Scientist: The target is an AraC/XylS-type helix-turn-helix domain protein from an Opitutae bacterium, possibly just one domain of it: MVGIIGTVRPYGDGELKWERDDEIGRAVSFIRKNFRKELAIADLIKVSRLNHRKLHRGFVELFGVAPMQFITRTRIEAACDDLLTTSKKLSDIAKENGFYDQSSFTQHFRRQMGITPLKYRKQKGFNYLNYFI

The starting binder is this nanobody: EVQLVESGGGLVQAGGSLRLFCAASGFPIIGYSMAWLRQAPGKRREWVALIYFQGITRYADSVKDRFTISRDNAKNTVSLQMNSLKPEDTAIYFCARVFPDKIDLWGQGTQVTVSS

Folding the sequences together gives this model.
Amino acid sequence: MVGIIGTVRPYGDGELKWERDDEIGRAVSFIRKNFRKELAIADLIKVSRLNHRKLHRGFVELFGVAPMQFITRTRIEAACDDLLTTSKKLSDIAKENGFYDQSSFTQHFRRQMGITPLKYRKQKGFNYLNYFI
Amino acid sequence: EVQLVESGGGLVQAGGSLRLFCAASGFPIIGYSMAWLRQAPGKRREWVALIYFQGITRYADSVKDRFTISRDNAKNTVSLQMNSLKPEDTAIYFCARVFPDKIDLWGQGTQVTVSS
């Protein structure tokens, strides 16, 4: 088993279930390795060998979000870490995490987090990290 | 159903080691960031360790170099190796699912008691 979790091979014709889970696992692994670069649904279709409909369904079933939303949330999570642990400029954080530019990054960040990246950094993300507590 | 179940807690002498496990069911752990938090008697819950989706790990200063978070995607588990334990590490330890910067699933916790 390489990187696919949460599935058990059913007896009989269970190969399809494992292959679908393996197929989503390939897409997830590809995102983990490449989220900082440009990614399109076509890339995920290629590495997973799923059509668009099956890819979308698999991500919604397993993660509750569409594949492109999964990528965006992954980028936002990495950016949150950079905002709290480095002094890098917002423009550098945006590009290094796969956003086209700072404007696009700020727009997506605000939509996902409810505040700007600059405000998140200044607050040290304290209000959100207190939910850990 | 979707749940996290912690295990491996217990009583251990200061200086000792303990390994906690968190079993996830109902979702594949590979797609999430995961965390360990703890709550000591009379204290607020605090984060201990975090493993991001992409694999980067972070630790609270109080446990850095003593604790190691890891995950086993094949077993769908997260673990916390705790070395050089101190009485102040005594707490209930919780496993949590994180996405992206908020906890959306908690375990019930496992007690760790470190005696002097």

Numbering each chain sequentially, where does it sit?

Colleague: Mainly on helices, across a hydrophobic patch including the target's V28, L62, F63 and F70, with charged R32, R73, E77 and D81 nearby. All structures and outcomes here are computed, and none has been checked by experiment.

Scientist: Substitutions are in the nanobody, and the template is the best design so far. What about G55->S in CDR2, where glycine only grazes the target's R32?

Colleague: The calculation disfavors it, and no reliable pose emerges. The contacts don't explain this, though the loop may need glycine's backbone freedom.

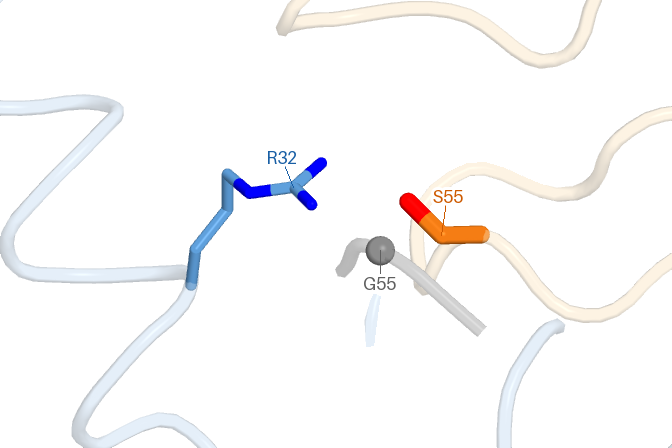
G55->S near R32, with the old side chain gray, the new one orange and target residues blue. Only one of the repeated predictions is pictured each time, with dashes for its possible hydrogen bonds; the discussion ignores those that don't recur across predictions.

Scientist: R58, also in CDR2, forms a salt bridge with the target's D81. And R58->Q?

Colleague: That scores far below the template, with no dependable pose. Neutral glutamine probably fails to replace the interaction with D81.

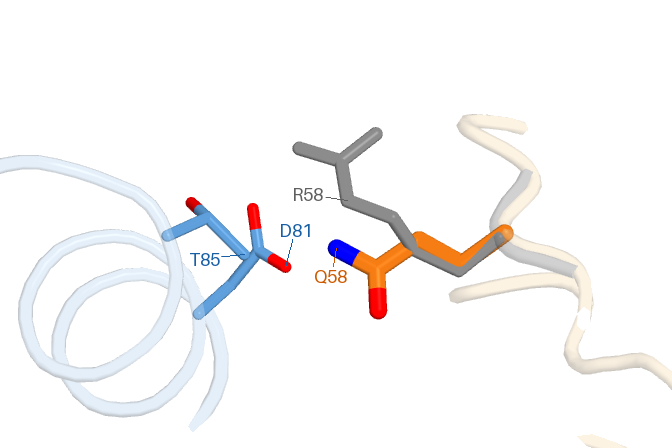
R58->Q near the target's D81 and T85, with the variant laid onto the earlier pose.

Scientist: In CDR1, P28 rests against the target's L62 and F63. How does P28->N fare?

Colleague: It is strongly disfavored, leaving the placement uncertain. A short polar amide may be a poor substitute for proline's ring against these hydrophobic residues.

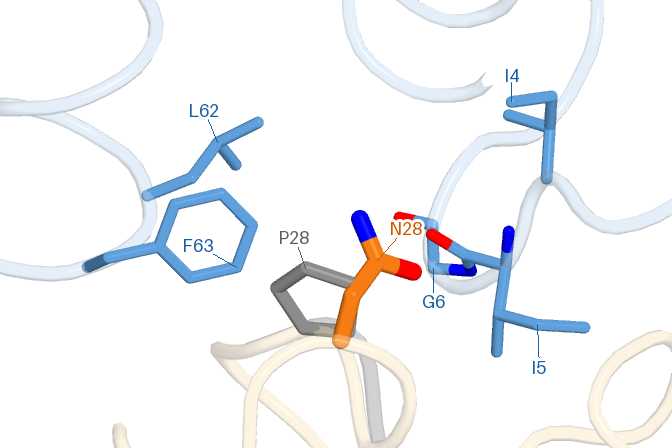
P28->N near the target's L62 and F63, with the variant laid onto the earlier pose.

Scientist: What of Y32->L in CDR1? The tyrosine leans on the target's F63.

Colleague: It scores about level, so the template stays. The binder shifts, leucine meets the target's F70, and the binder's F53 trades V28 and F70 for F35 and E77. Gains and losses seem to cancel.

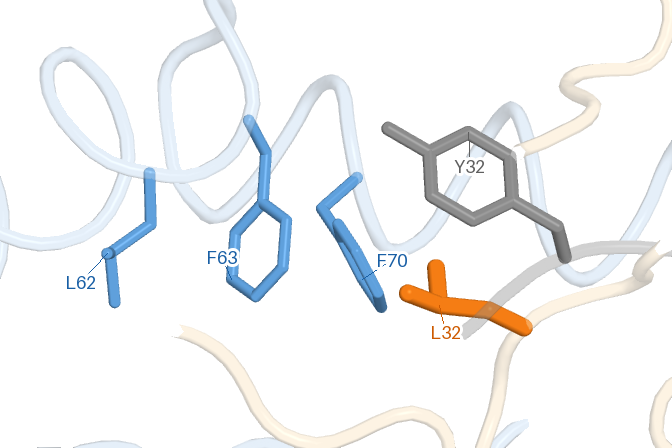
Y32->L with the target's L62, F63 and F70.

Scientist: CDR3's V98 lies against the target's F132. What does V98->T do?

Colleague: The calculation strongly favors it, making it the template. Threonine has no lasting target contact, but the pose moves: the binder's F99 reaches I76 and M113, and its F53 gains a backbone hydrogen bond with E77. The benefit is probably indirect.

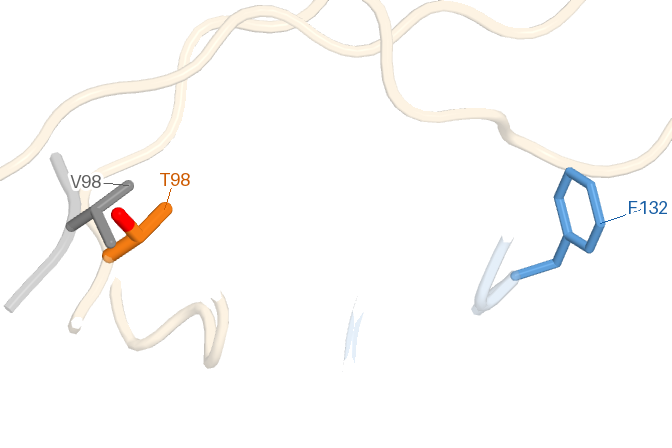
V98->T beside the target's F132.

Scientist: P28 still contacts the target's L62 and F63. What about P28->Q?

Colleague: This variant scores below the template. Glutamine finds no stable partner, and in the shifted pose the binder's Y32 also leaves F63. New hydrogen bonds from its Q54 apparently don't make up for the lost packing.

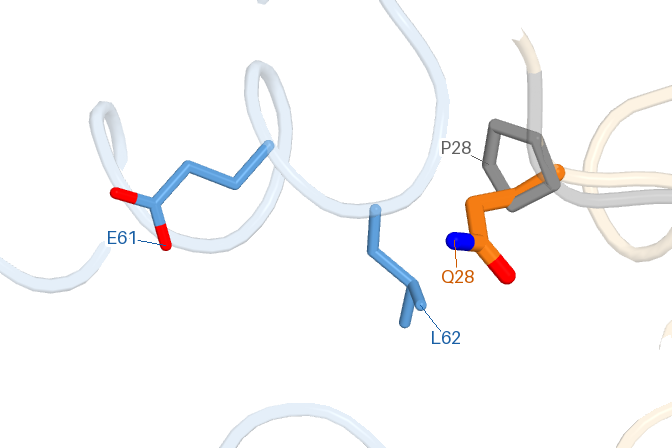
P28->Q near the target's E61 and L62, with the old binder laid onto the new pose.

Scientist: Q54 in CDR2 touches the target's F35 and A78. And Q54->F?

Colleague: It scores above the template and replaces it. Phenylalanine keeps both contacts and adds E77, although the binder's F53 loses its backbone bond there. An aromatic ring likely suits this largely nonpolar spot better than an amide.

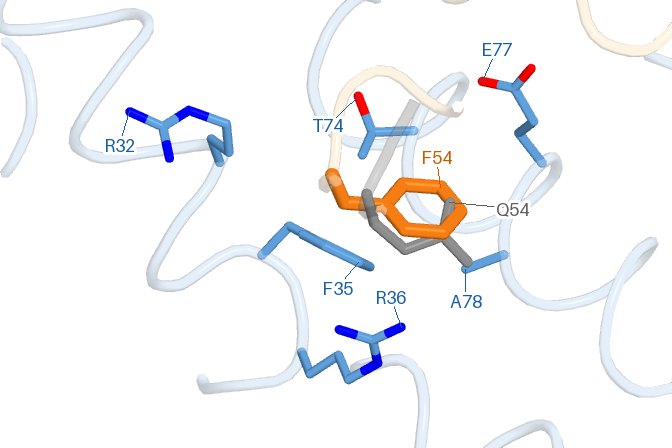
Q54->F with the target's F35, E77 and A78.

Scientist: Its neighbor F53 sits among the target's V28, I31, R32, F70 and T74. What happens with F53->D?

Colleague: It falls far below the template, without a trustworthy pose. Aspartate would remove the ring and put a charge in a mostly hydrophobic pocket, both presumably costly.

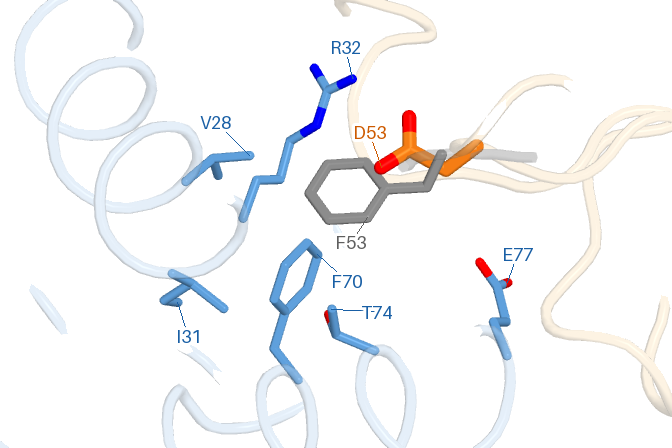
F53->D among the target's V28, I31, R32, F70 and T74.

Scientist: In CDR1, I30 contacts the target's V28. How about I30->D?

Colleague: The calculation favors it, and it is carried forward. The pose adjusts, and aspartate forms a salt bridge and a backbone hydrogen bond with the target's R32. That pairing seems worth more than the hydrophobic contact.

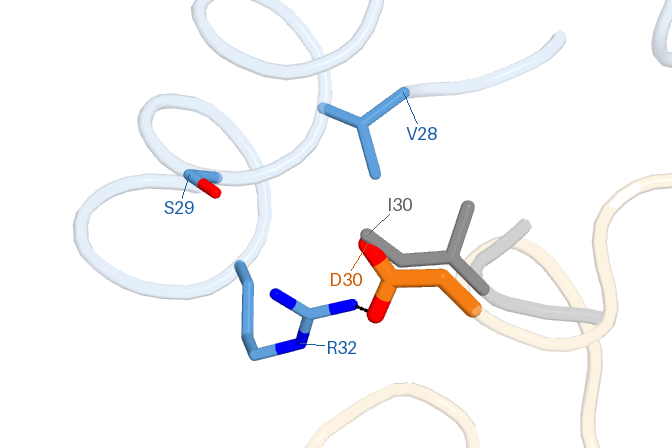
I30->D with the target's V28, S29 and R32.

Scientist: F53 occupies its pocket, with a backbone hydrogen bond to the target's R32. What about F53->Y?

Colleague: That is disfavored. Tyrosine keeps the packing and hydrogen-bonds to the backbone of V28 and R32, but the binder moves and its D30 loses the salt bridge. Accommodating the hydroxyl may cost more than it returns.

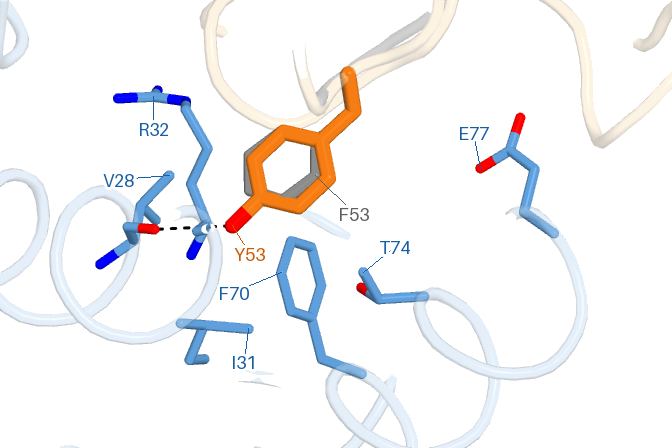
F53->Y among the target's V28, I31, R32, F70 and T74.

Scientist: R58 pairs with the target's D81 and touches T85. And R58->H?

Colleague: The calculation sees little difference, and arginine stays. Histidine lies against D81 and hydrogen-bonds to it, while the binder's D30 loses its backbone bond to R32. Engaging D81 may matter more than a full charge, though glutamine failed to serve in the starting design.

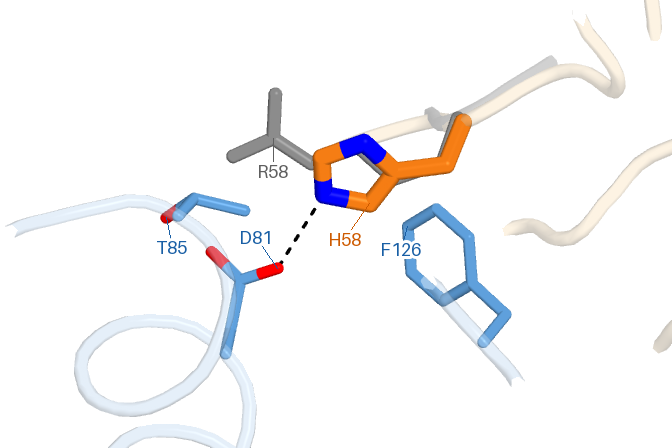
R58->H with the target's D81, T85 and F126.

Scientist: How does F53->L do, replacing the ring that touches the target's V28, R32, F70 and T74?

Colleague: It is heavily disfavored. Leucine retains only T74, and as the pose shifts, the binder's D30 salt bridge and Y52 hydrogen bond to D81 disappear. Hydrophobicity alone seems insufficient without the ring's size and shape.

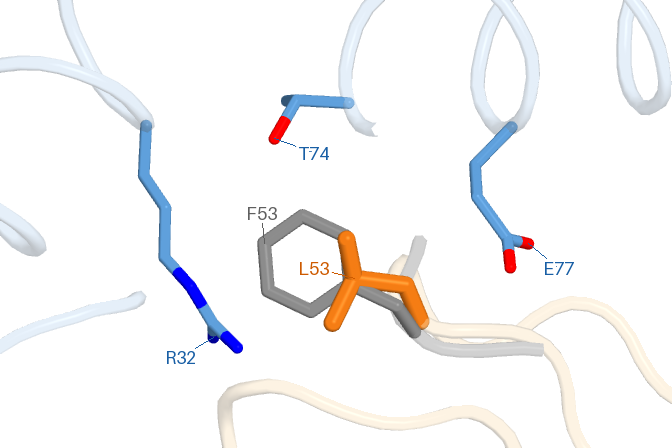
F53->L near the target's R32, T74 and E77, with the old binder laid onto the new pose.

Scientist: F54 covers the target's F35, E77 and A78. What does F54->R give?

Colleague: A variant far below the template. Arginine forms a salt bridge with E77 but approaches the target's R36, and the shift brings the binder's R71 near R32. Repulsion between like charges, plus the missing ring, may outweigh the bridge.

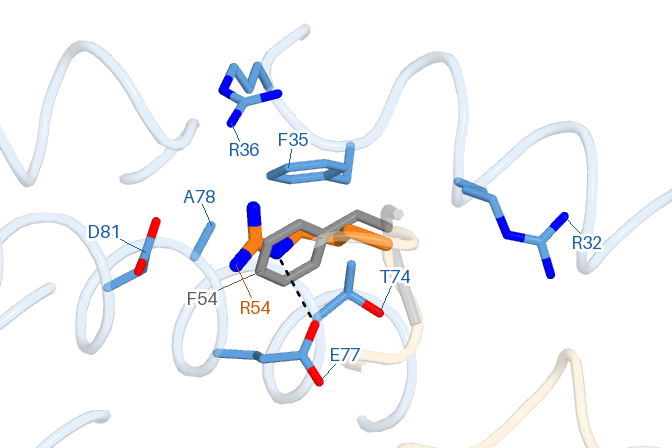
F54->R with the target's F35, R36, E77 and A78.

Scientist: What about P28->Q on the present template, where proline touches the target's L62 and F63?

Colleague: Here it scores above the template and is kept. Glutamine now rests against the target's R20, and the binder's D101 gains a hydrogen bond to Q112. Since the earlier attempt, Q54->F and I30->D have entered, perhaps positioning the loop so that glutamine finds a partner.

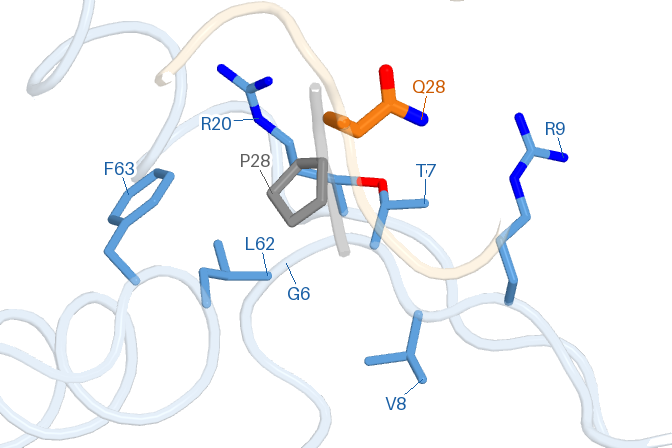
P28->Q with the target's R20, L62 and F63.

Scientist: CDR3's F99 lies along the target's R73. And F99->D?

Colleague: The calculation disfavors it. Despite its opposite charge, aspartate only brushes R73 and Q112, and the binder's D101 loses its bond to Q112. A broad ring probably fits against this arginine better than a short acid.

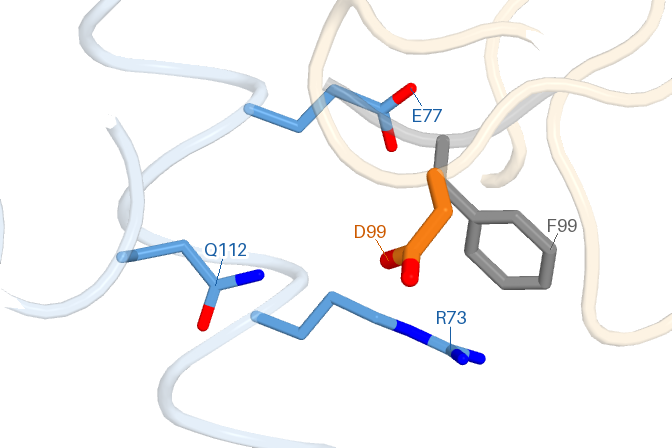
F99->D with the target's R73, E77 and Q112.

Scientist: G26 in CDR1 has no persistent target contact. What about G26->N?

Colleague: It scores much the same, and glycine remains. Asparagine finds no steady partner either, suggesting this position contributes little to the interface.

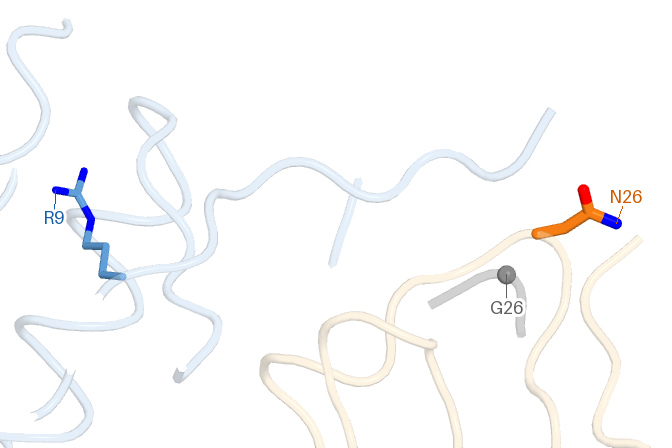
G26->N near the target's R9.

Scientist: D30 now has a salt bridge with the target's R20 and a backbone hydrogen bond with R32. How does D30->N fare?

Colleague: It lands below the template. Asparagine hydrogen-bonds to R32, but the R20 bridge is gone, as is the bond from the binder's D101 to Q112. Since the two side chains are similar in shape, the charge likely matters.

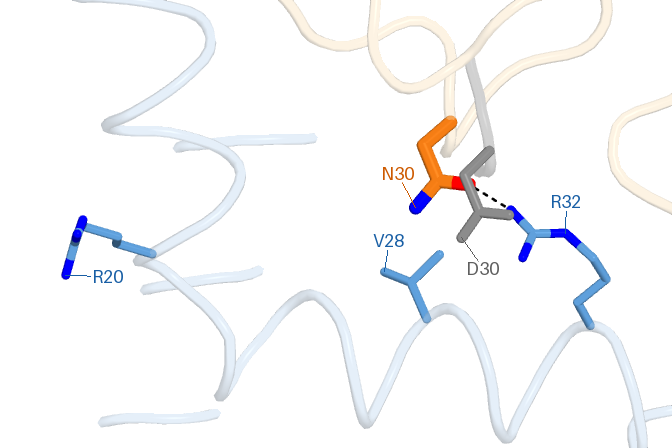
D30->N with the target's R20, V28 and R32.

Scientist: Which design is best overall?

Colleague: The one combining V98->T, Q54->F, I30->D and P28->Q. It scores far above the start, with a confidently predicted interface: EVQLVESGGGLVQAGGSLRLFCAASGFQIDGYSMAWLRQAPGKRREWVALIYFFGITRYADSVKDRFTISRDNAKNTVSLQMNSLKPEDTAIYFCARTFPDKIDLWGQGTQVTVSS

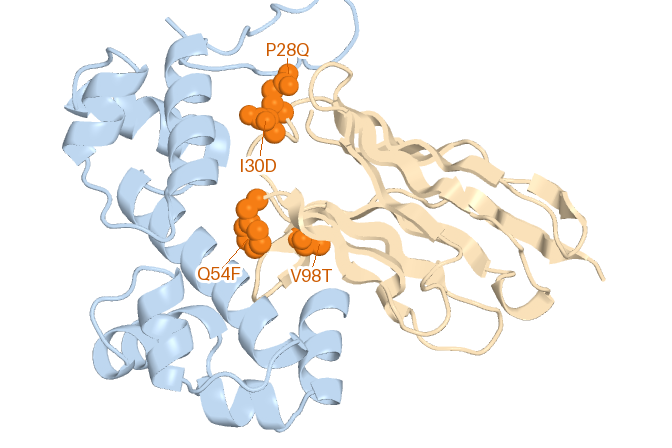
The final complex, with the target pale blue, the binder pale orange and side chains differing from the start as orange spheres.

Scientist: So what does this target want from a binder?

Colleague: The predictions favor phenylalanine at binder position 53, in the pocket of V28, I31, R32, F70 and T74, and another at 54 against F35 and A78. Around them, they favor an acid at 30 for the target's R20 and R32, arginine or histidine at 58 for D81, and a ring at 99 against R73. Threonine is preferred to valine at 98, apparently indirectly, and glutamine to proline at 28 only in the later template, where it reaches R20.

They argue against aspartate, leucine or tyrosine at 53, arginine at 54, serine at 55, glutamine at 58, aspartate at 99 and asparagine at 30 or, in the starting design, at 28. An opposite charge nearby is not enough: in these models, salt bridges seem to help when the central aromatic packing survives.